# Designing a nanobody against an Agarivorans DUF2200 protein

The target is a DUF2200 domain-containing protein from Agarivorans.

Target sequence: MKSTQEQDDQIANMVFSKIYPLYLTKVEKKARTSNELNQVISWLTGYSEAVLQKHINGSATFEAFFADATINPNAKLITGKICGYKVEEIDNPITQQVRYLDKLVDELAKGHELKKILRSA

Starting nanobody, numbered sequentially rather than by an antibody scheme: QVQLQESGGGLVQAGGSLRLSCAASGSISYINNMGWYRQAPGKQRELVAHSLRSGKTKYADSVKGRFTISRDNAKNTVYLQMNSLKPEDTAVYYCNAKPLINIGDGDDYWGQGTQVTVSS

Computed backbone of the complex, before any changes:
Amino acid sequence: MKSTQEQDDQIANMVFSKIYPLYLTKVEKKARTSNELNQVISWLTGYSEAVLQKHINGSATFEAFFADATINPNAKLITGKICGYKVEEIDNPITQQVRYLDKLVDELAKGHELKKILRSA
Amino acid sequence: QVQLQESGGGLVQAGGSLRLSCAASGSISYINNMGWYRQAPGKQRELVAHSLRSGKTKYADSVKGRFTISRDNAKNTVYLQMNSLKPEDTAVYYCNAKPLINIGDGDDYWGQGTQVTVSS
């Protein structure tokens, strides 16, 4: 399934600090912790805990959030479908980065081991 | 989480009209597609119509020219105007919303369904 320009624009304009609590609720319902969620986000983005906390309390859109990130080079090992999209086939860079995060959070909620979620070459 | 509240179903004579409404509440900023599916007894659930936030629409061939979907983004509500109703339109009609990002526990959000019965 391909995303439209409209969908890509919607995703880019989502505010990270509004999404983070929803992700936290999702993983906590499955007995995972904020520490594990933050490790996943830090692994993907290269953000220190301090920078991540600023974003959690801030107003950055996903576009701005990912623009300042140093995406983990192993993010390309993240494959499979999320919301009907194959993550590895997404052309729009911001959309793909959001879908990487989406996929990793989904794996955390499904009980996957953190070591396997944080891809290693 | 998103809740969908449907209204407007009922009994109508063939050739008549009904208007279904579905209001979304909750984390609605993360919804892209909203629309209607229907399921007649013994049949698979089928798409009737859906609308993107942009207003782009798609219809099942069986309802083109008779049904019109519209969307009020300010009220987060989708409508289905059903004209020239036929007995074969008899089904439970379900509101559907598709998330843009995978938050919560489910893929799609569904209403409880509203019965539409078209008598001859």
């Amino acid at each position: 399934m391909k995303s439209t320009q409209e969908q890509d624009d919607q995703i880019a304009n989502m505010v990270f600090s509004k999404i983070y609590p929803l992700y936290l609720t999702k993983v906590e319902k499955k007995a995972r912790t904020s520490n594990e969620l933050n490790q996943v986000i830090s692994w993907l983005t290269g953000y220190s805990e301090a920078v991540l906390q600023k974003h959690i309390n801030g107003s950055a859109t996903f576009e701005a959030f990912f623009a300042d990130a140093t995406i983990n080079p192993n993010a390309k090992l993240i494959t499979g479908k999320i919301c009907g999209y194959k993550v590895e086939e997404i052309d729009n860079p911001i959309t793909q980065q959001v879908r990487y995060l989406d996929k990793l959070v989904d794996e955390l909620a499904k009980g996957h081991e953190l070591k396997k979620i944080l891809r290693s070459a | 989480q998103v809740q969908l509240q449907e209204s407007g179903g009922g009994l109508v004579q063939a050739g008549g009209s009904l208007r279904l409404s579905c209001a979304a509440s909750g984390s609605i900023s993360y919804i892209n597609n909203m629309g209607w599916y229907r399921q007649a007894p013994g049949k698979q659930r089928e798409l009737v119509a859906h609308s993107l936030r942009s207003g782009k629409t798609k219809y099942a061939d069986s309802v083109k020219g008779r049904f019109t979907i519209s969307r009020d983004n300010a009220k987060n509500t989708v409508y289905l105007q059903m004209n020239s109703l036929k007995p074969e339109d008899t089904a439970v009609y379900y509101c559907n919303a598709k998330p843009l990002i995978n938050i919560g526990d489910g893929d799609d959000y569904w209403g409880q369904g509203t019965q539409v019965t078209v008598s001859s």

Every structure and binding outcome here is a computed prediction, with nothing measured.

## CDR2 and CDR1

Does the binder mutation S54→R do anything to binding at all? Not really, it is predicted to be neutral. With either serine or a long, positive arginine in CDR2, the nanobody finds no reliable placement. The starting design remains the incumbent, our best so far.

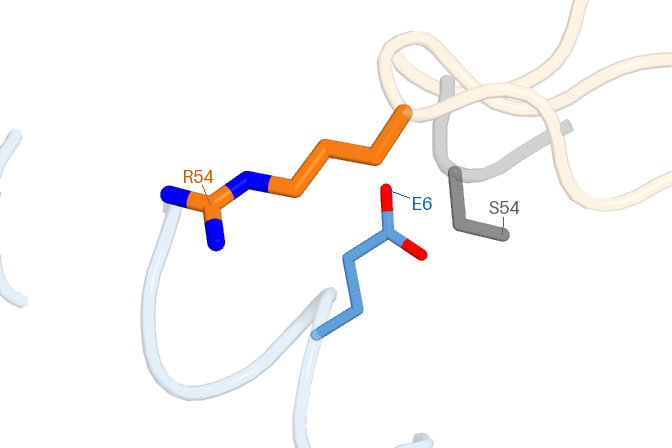
S54→R near target E6, with the old side chain gray, the new one orange and target residues blue. The close-ups each come from a single predicted structure, whose polar contacts are dashed; the text counts only contacts that most of the models share.

Can you tell me whether S29→F tends to improve or spoil binding? It greatly improves predicted binding and joins the incumbent. The nanobody now settles into a definite pose. Yet the new CDR1 phenylalanine makes no consistent contact with the target, so its contacts do not explain the gain.

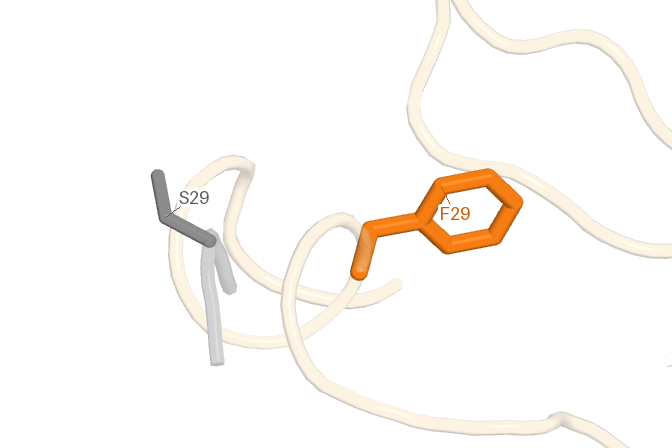
S29→F, with the old binder overlaid on the new pose and no target residue close enough to draw.

Does Y30→I improve complementarity with the target? No, predicted binding worsens sharply. Binder Y30 lies against target M14, K18 and I19 and hydrogen-bonds to the backbone of target V15. Isoleucine has neither the ring nor the hydroxyl, which may be why this design loses its definite pose.

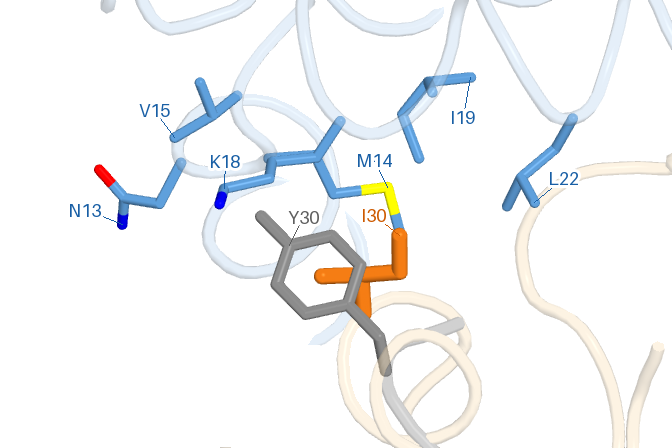
Y30→I beside target M14, V15, K18 and I19.

## The hydrophobic part of CDR3

Suppose I101→N were present: would this be a poorer binder? Yes, a far poorer one in the model. Binder I101 nestles against target M14 and Y23, while the asparagine variant cannot be placed reliably. Burying an amide on this greasy patch probably costs hydrogen bonds to water without replacing them.

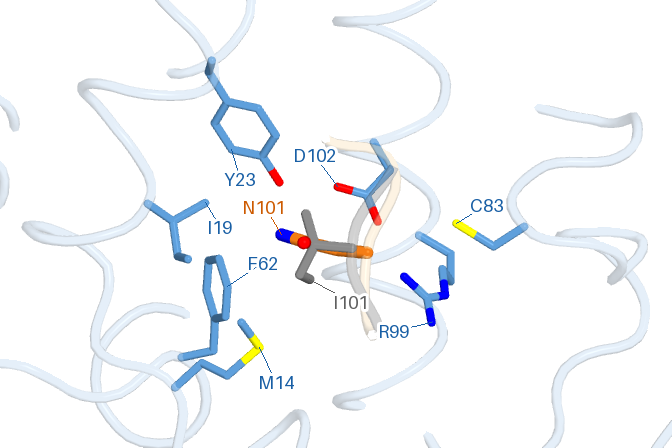
I101→N among target M14, I19, Y23 and F62.

Does L100→D make any difference? Yes, it greatly weakens predicted binding. Binder L100 rests on target Q10 and M14, with its backbone hydrogen-bonded to target R99. Aspartate leaves no dependable pose, suggesting that this site needs nonpolar bulk despite the nearby arginine.

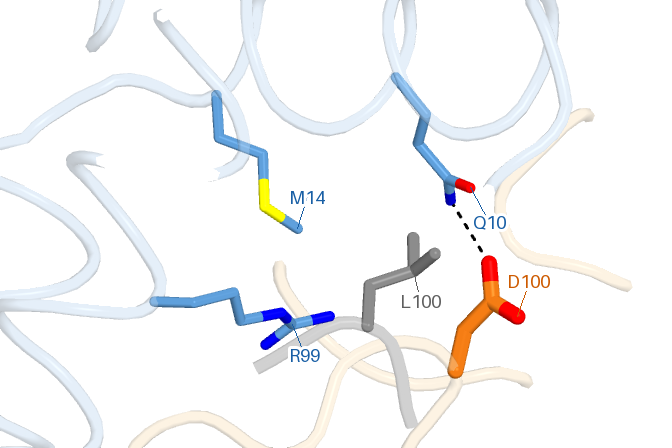
L100→D beside target Q10, M14 and R99.

## Around target E6 and Q10

Would you expect N33→F to help or harm binding? It is predicted to harm it. Binder N33 only grazes target Q10, and phenylalanine finds no lasting partner. Binder F29 gains packing against target K18, so the contacts offer no clear reason for the loss.

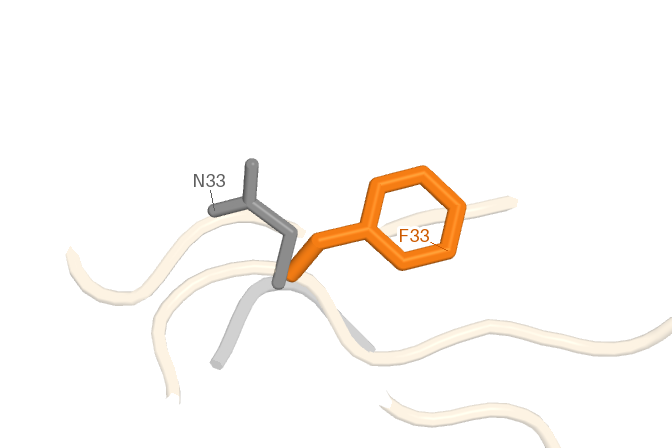
N33→F, with the old binder overlaid on the new pose and no target residue within drawing range.

Does L52→D make a better fit? No, predicted binding is about unchanged. Leucine leans on target E6, whereas aspartate leans on target Q10, and the backbone of binder G104 gains a hydrogen bond to target K26. These changes may offset one another, and the incumbent keeps L52.

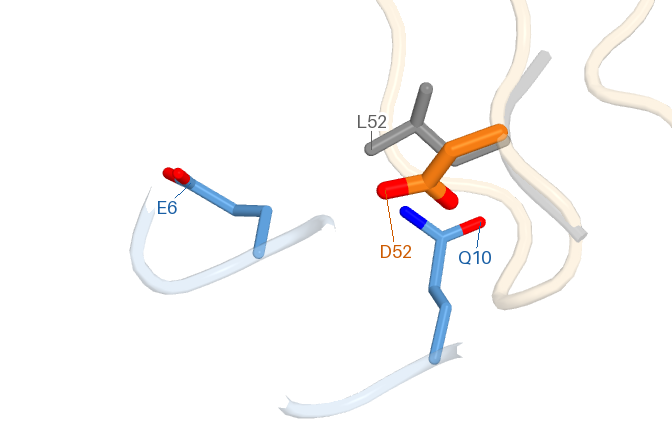
L52→D near target E6 and Q10.

## Across the three loops

Suppose we make Y30→D + S54→E + I101→V + N102→D: is the binder poorer? Yes, far poorer by prediction, with no settled pose. The mutations disturb the packing residues Y30 and I101, along with S54, which brushes target Q10. They also replace binder N102, which touches target I82 and C83 and hydrogen-bonds through its backbone to target K26 and D102. Lost packing and added negative charge are both plausible causes, but we cannot separate them.

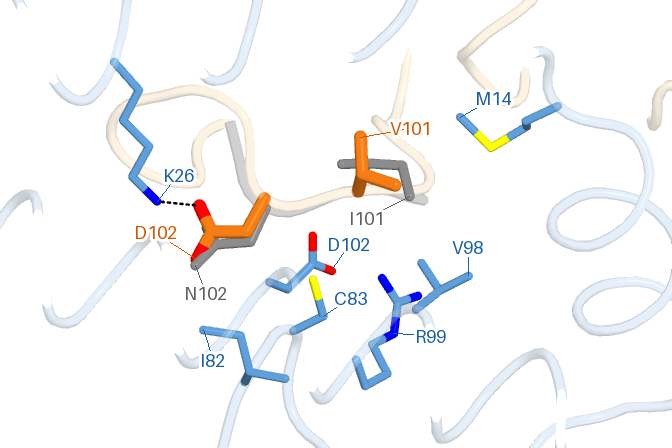
Binder N102→D and I101→V near target M14, K26, I82, C83 and D102.

Does I28→T + Y30→I + L52→N + S54→N do anything to binding? Yes, it greatly strengthens predicted binding, and all four mutations enter the incumbent. Binder position 28 still has no steady partner. Binder I30 gives up tyrosine's hydrogen bond and only skims target Q10, M14, I19 and L22. In CDR2, N52 retains packing against target E6, and N54 now packs there too.

Elsewhere, binder F29 gains packing against target K18, and the backbones of binder I31 and R53 hydrogen-bond to target Q10 and E6, respectively. The loops appear to reseat together, though no single mutation can take the credit. Notice that Y30→I, so damaging alone, is accommodated in this company.

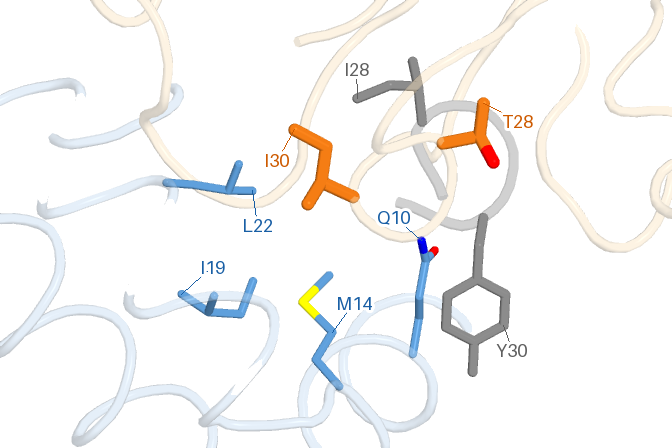
Y30→I and I28→T with target Q10, M14, I19 and L22, the old binder overlaid on the new pose.

## CDR1 against target K18, I19 and L22

Does F29→I tend to improve binding or spoil it? It spoils it, according to the prediction. Phenylalanine covers target K18, I19 and L22, while isoleucine meets target M14 instead, and binder I101 trades target Y23 for I19. The broad ring probably spans this helical surface, including lysine's hydrocarbon stem, better than a branched chain.

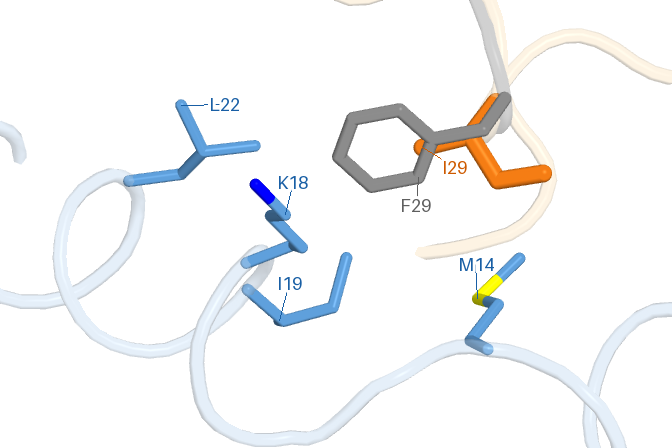
F29→I beside target M14, K18, I19 and L22.

Does F29→G improve complementarity? No, modeled binding becomes far worse. Glycine, like isoleucine, keeps the backbone hydrogen bond to target Q10, but it supplies no side-chain packing. The order of phenylalanine, isoleucine, then glycine suggests that nonpolar coverage matters here. F29 stays.

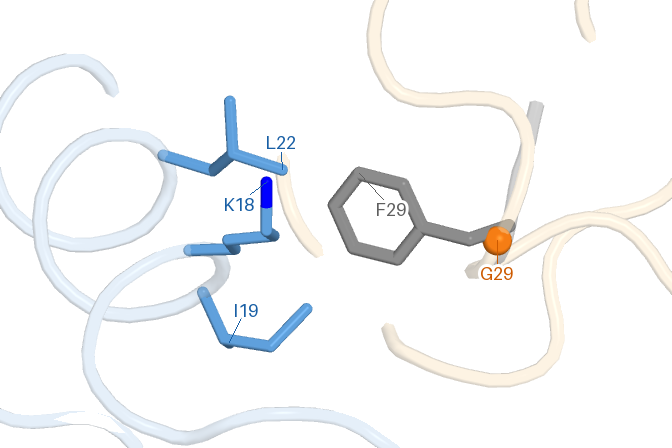
F29→G facing target K18, I19 and L22.

## CDR3 and its charged neighbors

Suppose D105→G were present: would binding suffer? No, it is predicted to be about as good as before, and the incumbent stands. Binder D105 forms a salt bridge with target K30, whereas glycine just brushes target K26. The bridge seems dispensable in this design.

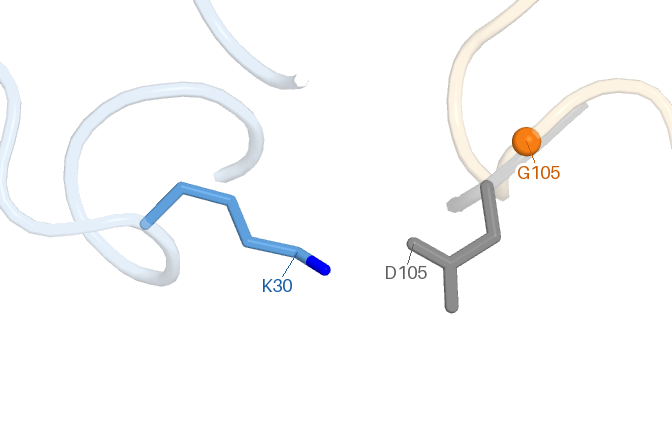
D105→G near target K30.

Does N102→K change binding at all? Yes, it strengthens predicted binding, and this step gives a new incumbent. Lysine keeps the backbone hydrogen bonds to target K26 and D102 and the packing against target I82, though not C83. A hydrogen bond to target D106 becomes a salt bridge, and binder I101 gains contact with target D102. The charge pairing plausibly outweighs repulsion from nearby target K110.

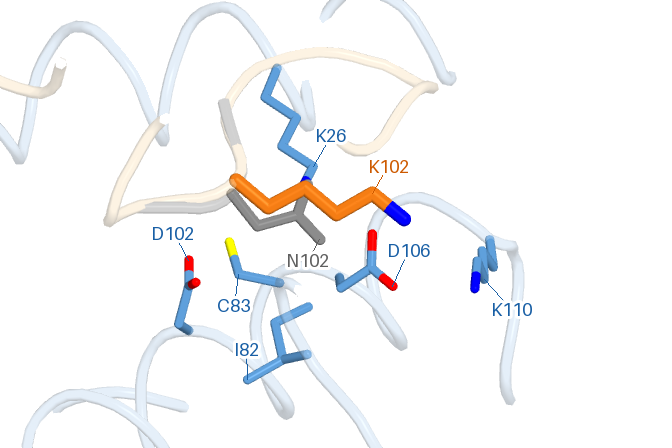
Binder N102→K among target K26, I82, D102, D106 and K110.

Can you say whether N32→T + I101→K + K102→T + I103→L improves or spoils binding? It badly spoils predicted binding, leaving no trustworthy pose. In the incumbent, N32 hydrogen-bonds to target E6, Q7 and Q10, and I103 sits against target L22 and Y23. This step alters both, removes the lysine paired with target D106, and puts a charge where I101 meets target M14 and Y23. Any of these could contribute.

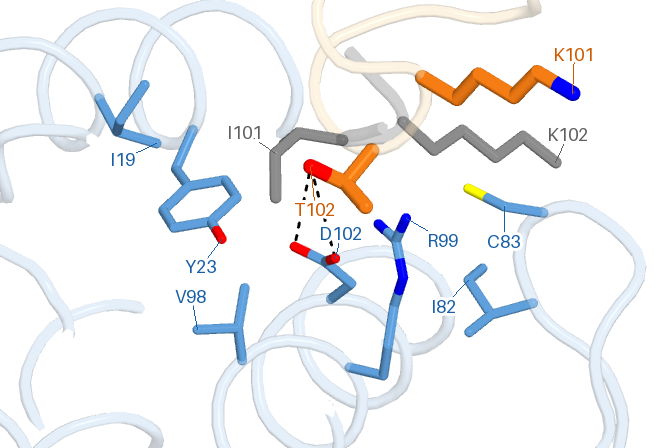
Binder K102→T and I101→K near target I19, Y23, I82 and D102.

## CDR1 beside target M14

Does the reversal I30→Y improve the fit? No, predicted binding worsens, so I30 stays. Tyrosine recovers its packing against target M14, K18 and I19 and its bond to the V15 backbone, while binder I31 and N52 also gain contacts. But binder F29 loses its bond to target Q10 and its packing against K18, and binder S27 leaves target L22. Rings at binder positions 29 and 30 may compete for one surface.

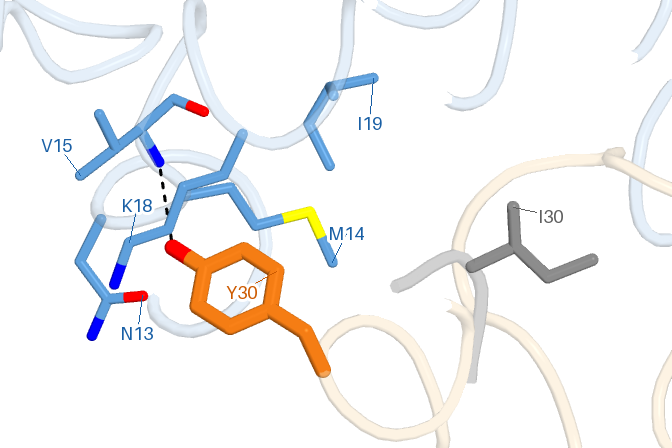
I30→Y beside target M14, V15, K18 and I19, with the old binder overlaid on the new pose.

## Along the target helix from L22 to K30

Suppose D105→G is made with binder K102 now in place: is the binder poorer? Yes, this time the model finds it poorer. The salt bridge to target K30 goes, as does the packing of binder S27 against target L22 and binder N32 against target Q7. The same mutation was neutral earlier, so its cost seems to depend on the rest of the loop.

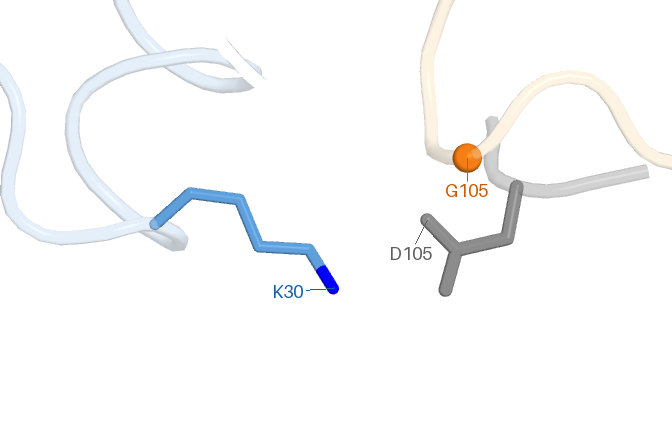
D105→G beside target K30.

Does S27→M + L100→S + K102→Y + I103→M affect binding? Yes, it severely weakens predicted binding, and the pose becomes uncertain. The incumbent's L100 fits against target Q7, Q10, I11 and M14, a surface serine could hardly cover. Tyrosine cannot form the salt bridge to target D106, and both methionines replace residues touching target L22. We cannot assign the loss to any one mutation.

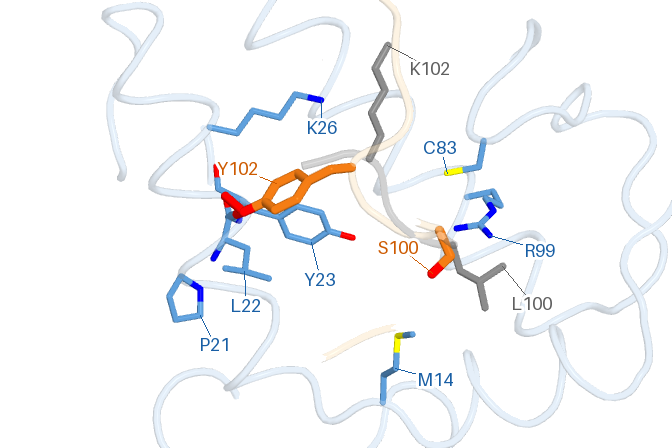
K102→Y and L100→S near target M14, L22, Y23, K26 and R99.

Would you say D105→Y tends to improve or spoil binding? In the prediction it seems to do neither, so D105 stays. Tyrosine swaps the salt bridge for packing against target K26 and K30, and both it and the backbone of binder G104 hydrogen-bond to target K26. Binder S27, I101 and I103 each lose some packing, which may cancel the gains.

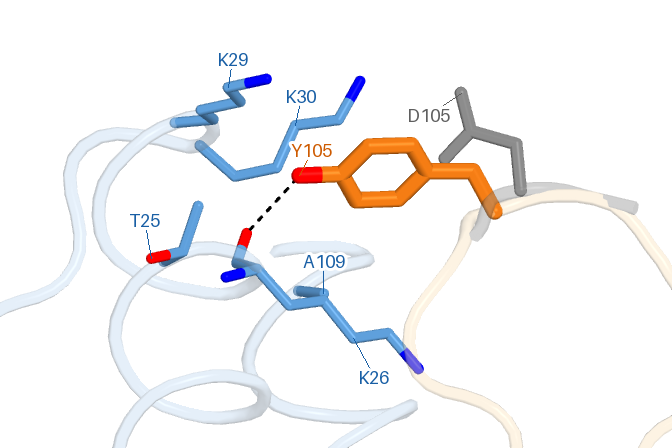
D105→Y among target T25, K26, K29 and K30.

## The whole interface

The best design carries I28→T + S29→F + Y30→I + L52→N + S54→N + N102→K. It has a confidently modeled interface and is predicted to bind far better than the start.

Final sequence: QVQLQESGGGLVQAGGSLRLSCAASGSTFIINNMGWYRQAPGKQRELVAHSNRNGKTKYADSVKGRFTISRDNAKNTVYLQMNSLKPEDTAVYYCNAKPLIKIGDGDDYWGQGTQVTVSS

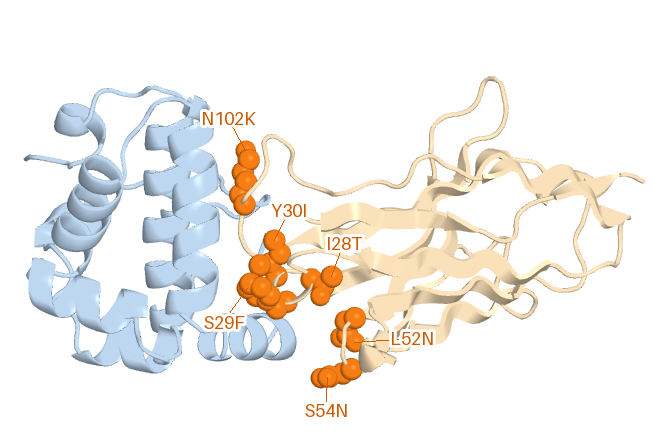
The final complex, with the target pale blue, the binder pale orange and side chains that differ from the start as orange spheres.

So what does this target want? The predictions favor nonpolar side chains over target M14, I19, L22 and Y23: phenylalanine at binder position 29, with L100, I101 and I103 in CDR3. Around target E6, Q7 and Q10, they favor a design with neutral polar N32, N52 and N54, supported by backbone hydrogen bonds. These asparagines and I103 are never tested singly, so their roles are less certain.

The predictions also favor lysine at binder position 102, facing target D106, and either aspartate or tyrosine at 105, facing target K30. They disfavor polar or charged replacements at 100 and 101, a smaller residue at 29, phenylalanine at 33, and glycine at 105 once K102 is present. At position 30 the preference depends on context: tyrosine while F29 is unengaged, and isoleucine once that ring lies against the target.